The surface this nanobody covers on its target, a beta-lactamase family protein from Tepidibacillus, is built from helices and neighboring loops. It offers a tryptophan and several aliphatic side chains, along with both acidic and basic residues.

Target sequence: MELQGIVYTPDMVLGEKRKGLKICYVTDTRPINELIEFVSDSELLIAEGMYPTDDYLQKAEQNKHMLISEAAWLARKGNVKELWLTHFSPSLANPEEYIEQASAIFINTQMGEERKTISLRFPD

Starting nanobody: QVQLQESGGGLVQAGGSLRLSCAASGYTFDDYENGWYRQAPGKEREFVAAIFAFGITNYADSVKGRFTISRDNAKNTVYLQMNSLKPEDTAVYYCAAREILSSPQRYWGQGTQVTVSS

Predicted structure:
């Protein structure tokens, strides 16, 4: 299982509290309960959506990948701010067809793209 | 102790309709996917339909537009409405449940026979 996370920024010397910015990257794994805490409150979760529907669940289990719906559910349970789906199966002709379903699970779901950018700001 | 019990199967003529029911207990629907699978004689069990929280559904291509999965949270019951039935839909239909973000354990009912005569 390969997990990536970005840690909080230190507070200023004057003692004012601030939260850091958190970005998580989750690929090449089945969704497990420990991932919920790992991604918790991320500003951005980048996760794989290798397979589109539940008829691929056995293949996802065998190959240690996630369904698009499972990635969206992880984003929801982790209370992340935004989800980018990436690493779609090469055999999936039109991954855009499944983004609507993922968005119904987690509203702020987008396709991941090469060179995609996001602006993150410290919360007040 | 997840328990699933199917009912509503039977014999129906091609073009007809049936509604299957699955009484579920031992969990709440919040974190579980519910689904229907089927197995014809001599074939592997195959996916038919699944339902998540908020009424999000997925269907196998072979049943899309003819079958509708739904659930009633107050009754802890999952339904499969099967319309425009074909002889190819003849199978034992199984209700299934799995916790979405957990080990890949599926729970199965005992199955209910659906037979579609031509």
């Amino acid at each position: 299982m390969e997990l990536q996370g970005i840690v909080y920024t230190p507070d200023m010397v004057l003692g004012e509290k601030r939260k850091g910015l958190k970005i998580c990257y989750v690929t090449d794994t089945r969704p497990i309960n420990e991932l919920i805490e790992f991604v918790s409150d991320s500003e951005l979760l980048i996760a794989e959506g290798m397979y589109p529907t539940d008829d691929y669940l056995q293949k996802a289990e065998q190959n240690k990948h996630m369904l698009i719906s499972e990635a969206a559910w992880l984003a929801r349970k982790g209370n992340v701010k935004e989800l980018w789906l990436t690493h779609f199966s090469p055999s999936l002709a039109n991954p855009e067809e499944y983004i609507e379903q993922a968005s119904a699970i987690f509203i702020n779901t987008q396709m991941g793209e090469e060179r995609k950018t996001i602006s993150l700001r410290f919360p007040d | 102790q997840v328990q699933l019990q199917e009912s509503g199967g039977g014999l129906v003529q091609a073009g007809g309709s049936l509604r299957l029911s699955c009484a579920a207990s031992g969990y709440t629907f919040d974190d579980y996917e519910n689904g229907w699978y089927r197995q014809a004689p001599g074939k592997e069990r195959e996916f038919v339909a699944a339902i998540f929280a908020f009424g999000i559904t997925n269907y196998a291509d072979s049943v899309k537009g003819r079958f509708t999965i739904s659930r009633d949270n107050a009754k802890n019951t999952v339904y499969l409405q099967m319309n425009s039935l074909k002889p190819e839909d003849t199978a034992v239909y199984y209700c299934a449940a799995r916790e979405i973000l957990s080990s890949p354990q599926r729970y199965w009912g005992q199955g209910t026979q659906v037979t579609v005569s031509s």

All structures and outcomes here come from comparing computer predictions, and none is measured. Numbering runs sequentially along each chain, without an antibody scheme.

At the start, the binder's CDR2 lies against target S69, W73, R76, A104 and I105. CDR3 also reaches W73, with binder L101 nestled among target P31, I36, W73 and K77, while framework residue F47 rests on target D54 and D55. Each mutant is made from, and compared with, the best design so far, called the working design.

F52V, in CDR2, is predicted to destabilize the complex and is dropped. The phenylalanine rests against target S69, and a short, branched valine may be unable to span that distance. The mutant has no reliable docked structure, so its contacts are unknown.

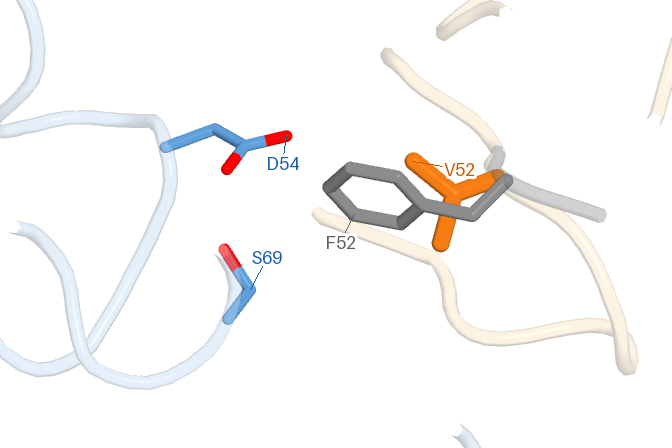
F52V near target D54 and S69, with the old side chain gray, the new one orange and target residues blue. Throughout, dashed lines are the polar contacts of just the one model drawn; only those that persist from model to model count as bonds in the text.

The calculation disfavors D31Y/F52G/I100L/L101W, leaving the working design unchanged. This mutant removes the charge that pairs CDR1 with target K77, deletes the ring beside target S69, and reshapes two CDR3 side chains touching target W73. It cannot be placed with confidence, and no single replacement can be blamed.

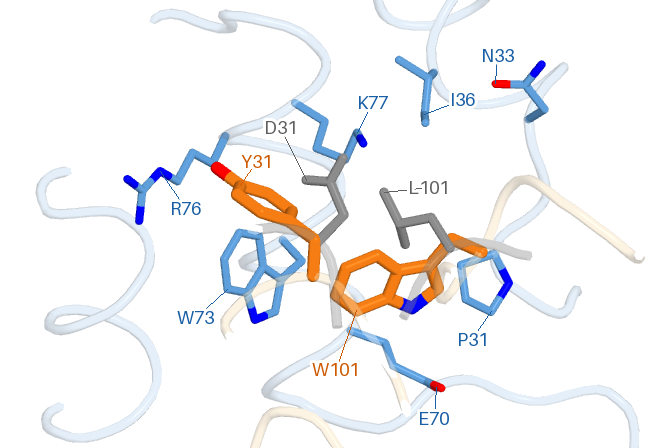
L101W and D31Y with target P31, N33, I36, W73 and K77.

I56V/S102G is predicted to stabilize the complex and becomes the working design. In CDR2, valine keeps the contacts with target A104 and I105 and adds Q101. In CDR3, serine only grazes target P31 and N33, whereas glycine forms a backbone hydrogen bond with P31, perhaps because it permits a tighter turn. Binder L101 gains target L74 but loses its hydrogen bond to N33, and binder N58 loses its bond to target Q101. Either replacement could supply the benefit.

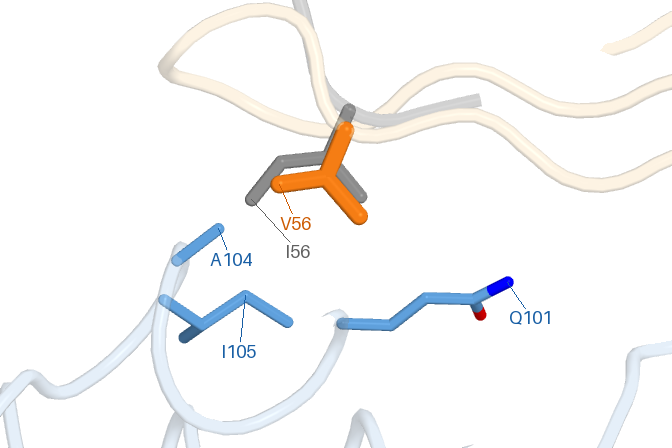
I56V beside target Q101, A104 and I105.

R98M/G102D, in CDR3, is strongly disfavored and discarded. Although close to the positive target R30, the arginine forms salt bridges with target D54 and E70, which methionine cannot make. Aspartate may also crowd the backbone's approach to target P31. With no dependable model of the complex, both explanations remain inferences.

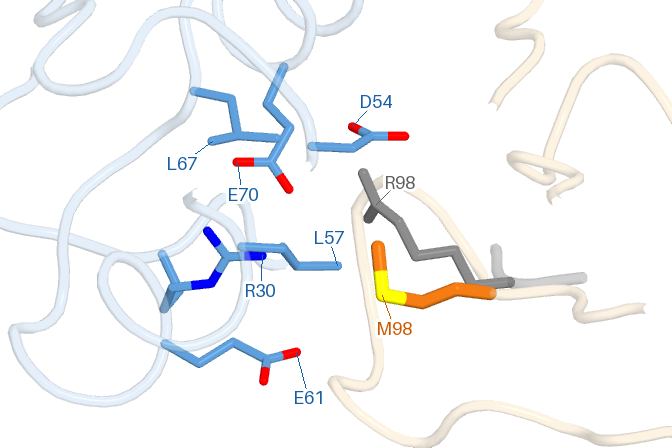
R98M among target R30, D54, L57 and E70.

With P104D, predicted stability is essentially unchanged, so proline stays. This CDR3 proline only brushes target E61. Aspartate gains a salt bridge to target R30 but sits close to the negative E61, and the attraction and repulsion may cancel.

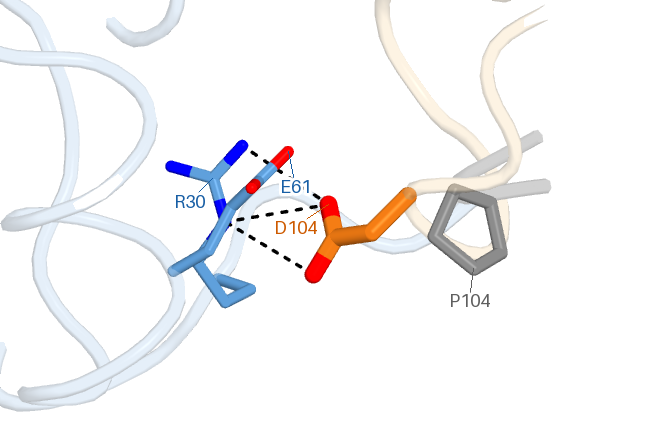
P104D with target R30 and E61.

A large destabilization is predicted for I100S/G102V, which is not kept. Serine offers little of the hydrophobic surface that isoleucine lays on target W73, and valine may restrict the backbone that bonds to target P31. No reliable placement emerges, and either CDR3 replacement could be responsible.

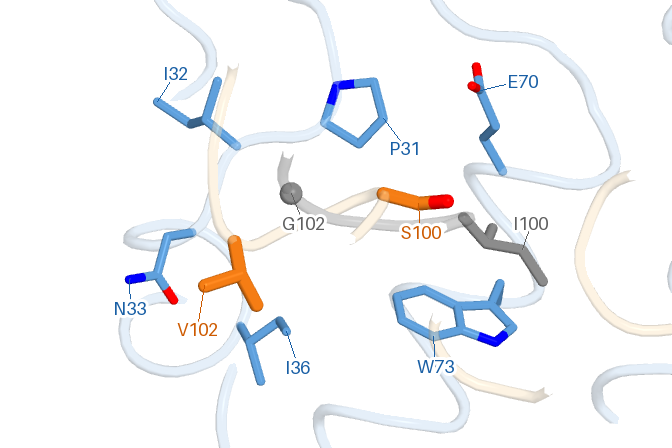
G102V and I100S near target P31, N33, E70 and W73.

E33S, in CDR1, is favored by the calculation and carried forward. Glutamate holds a negative charge close to target D54, while serine hydrogen-bonds to that same carboxylate. Trading repulsion for a compatible polar contact is the likely benefit. Elsewhere, binder I100 gains contact with target E70, and binder N58 gives up a hydrogen bond to D54.

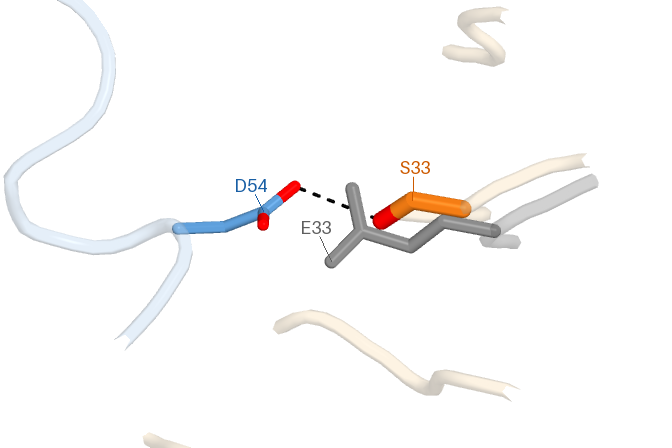
E33S beside target D54.

F52N/F54L/P104V/R106S is predicted to destabilize the complex greatly and is set aside. Binder F52 now lies against target S69, W73 and I105, but asparagine scarcely reaches the latter two. Serine at 106 loses the arginine's salt bridge to target E61 and most of its contact with L57. Binder L54 and V104 keep their predecessors' partners, so suspicion falls on positions 52 and 106, though neither is isolated here.

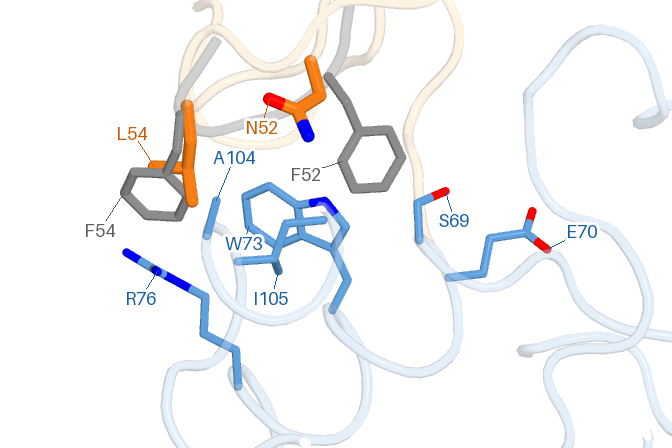
F54L and F52N with target S69, W73, R76 and I105.

The calculation strongly disfavors N58L, so asparagine remains. In the working design this CDR2 residue touches target T53 and hydrogen-bonds to it. Leucine is similar in size, but its side chain cannot hydrogen-bond, suggesting that polarity matters here. How the mutant would dock is uncertain.

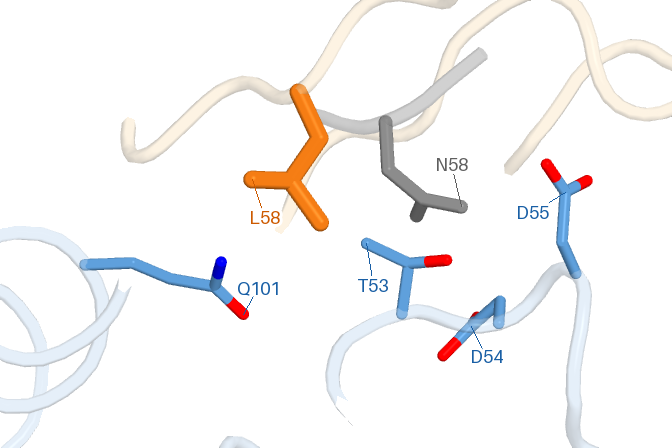
N58L near target T53, D54, D55 and Q101.

F54V, in CDR2, is predicted to stabilize the complex and joins the working design. Valine retains target W73 and I105 but gives up R76, and binder V56 loses touch with I105. The contacts do not explain the gain, although a ring is evidently unnecessary here.

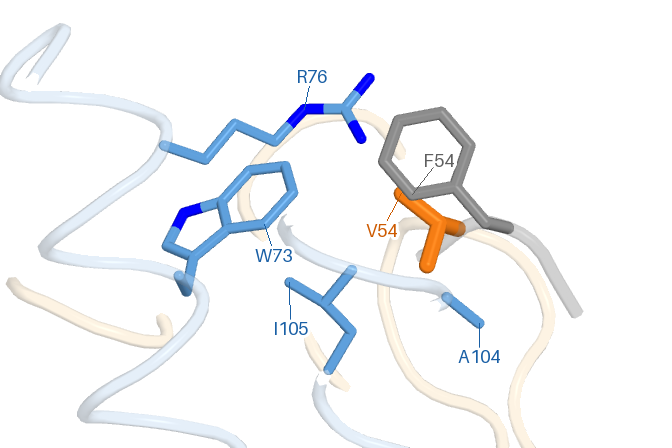
F54V with target W73, R76, A104 and I105.

S103D makes no appreciable difference to the calculation and is not adopted. Neither serine nor aspartate at this CDR3 position contacts the target consistently.

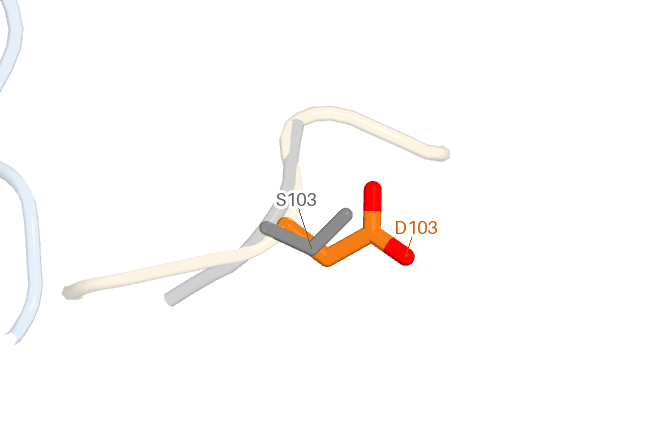
S103D, with no target residue close enough to draw.

E99R/L101I/S103D/P104D is favored, and all four CDR3 replacements enter the working design. Isoleucine at 101 keeps the leucine's hydrophobic partners and also fits against target I32 and N33. The backbone hydrogen bond to N33, which has meanwhile returned, is lost, while the one from binder G102 to target P31 is regained. Binder D104 again pairs with target R30 near E61, and positions 99 and 103 make no lasting contact. Since S103D and P104D are each neutral alone, L101I is a plausible contributor, but E99R or a combined effect cannot be excluded.

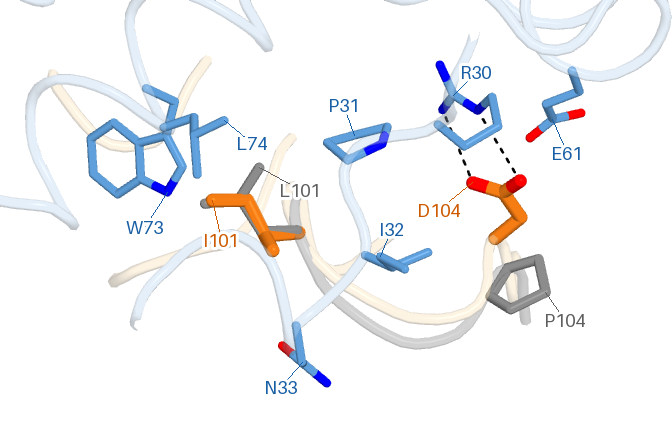
L101I and P104D among target R30, P31, I32, N33, E61 and W73.

R98H leaves predicted stability about level, and arginine is retained. Histidine keeps the contact with target L57 but loses the salt bridges to D54 and E70. Relief of repulsion from target R30, which binder D104 now also leans against, may compensate. Lost salt bridges alone are therefore unlikely to explain the R98M/G102D result.

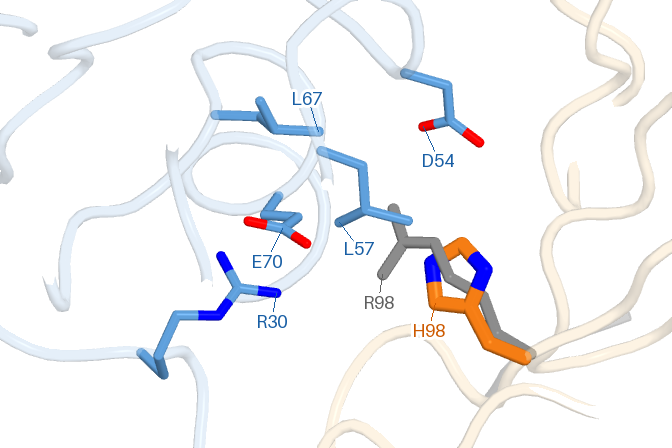
R98H near target R30, D54, L57 and E70.

D31T, in CDR1, is predicted to destabilize the complex and is rejected. Aspartate rests on target W73 and forms a salt bridge with K77, whereas threonine only skims W73. The missing charge pair is a likely cause, though hydrogen bonds also shift: binder S33 releases target D54, and binder N58 switches from target T53 to D54.

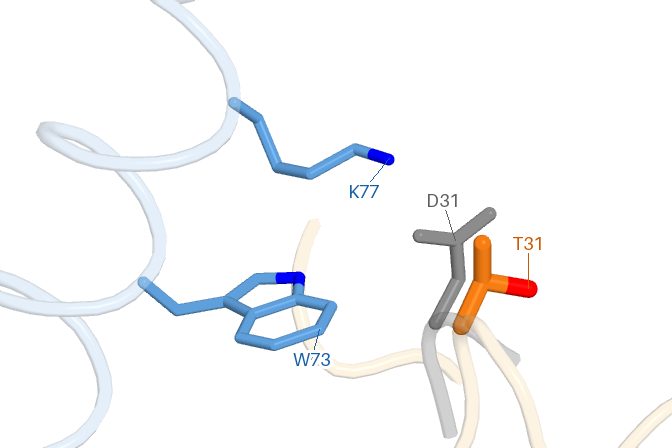
D31T beside target W73 and K77.

S33D/R106T is heavily disfavored, so the working design stands. Aspartate puts a negative charge back at the position facing target D54, and threonine cannot reproduce the arginine's salt bridge with target E61. Both could hurt, but the mutant yields no trustworthy bound arrangement and their effects cannot be separated.

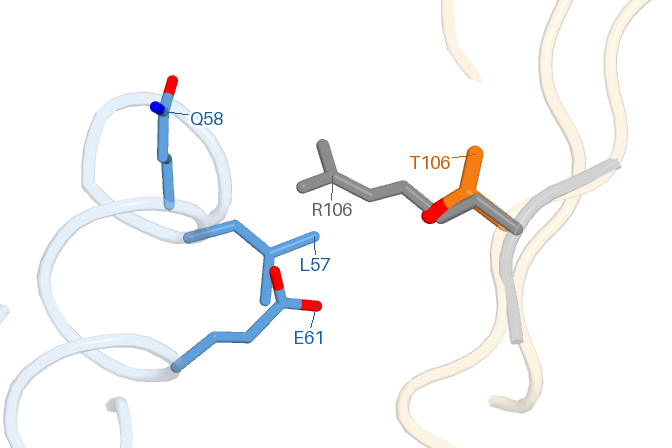
R106T laid onto the earlier design's pose, with target L57, Q58 and E61.

The best design overall carries E33S/F54V/I56V/E99R/L101I/S102G/S103D/P104D, and the calculation favors it over the starting nanobody by a wide margin, with a confidently predicted interface.

Final nanobody: QVQLQESGGGLVQAGGSLRLSCAASGYTFDDYSNGWYRQAPGKEREFVAAIFAVGVTNYADSVKGRFTISRDNAKNTVYLQMNSLKPEDTAVYYCAARRIIGDDQRYWGQGTQVTVSS

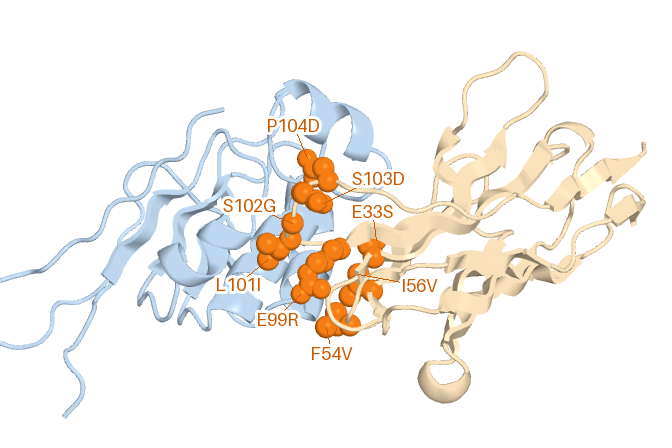
The whole final complex, with the target pale blue, the binder pale orange and side chains that differ from the start as orange spheres.

The predictions favor a binder that surrounds target W73 and its neighbors with hydrophobic side chains: phenylalanine at binder position 52, a compact valine at 54, and aliphatic residues at 100 and 101. Glycine at 102 appears to suit the backbone bond to target P31, although the evidence for 100 through 102 comes only from combined replacements.

Around that patch, they favor matched polar partners: aspartate at binder 31 for target K77, a small neutral hydrogen-bond donor at 33 for target D54, asparagine at 58 for target T53, and probably arginine at 106 for target E61. Binder position 98 accepts arginine or histidine, and 103 and 104 tolerate aspartate. The changes to avoid, by these predictions, are shrinking 52, putting an acid at 33, making 58 hydrophobic, and removing the charge at 31 or, less certainly, at 106.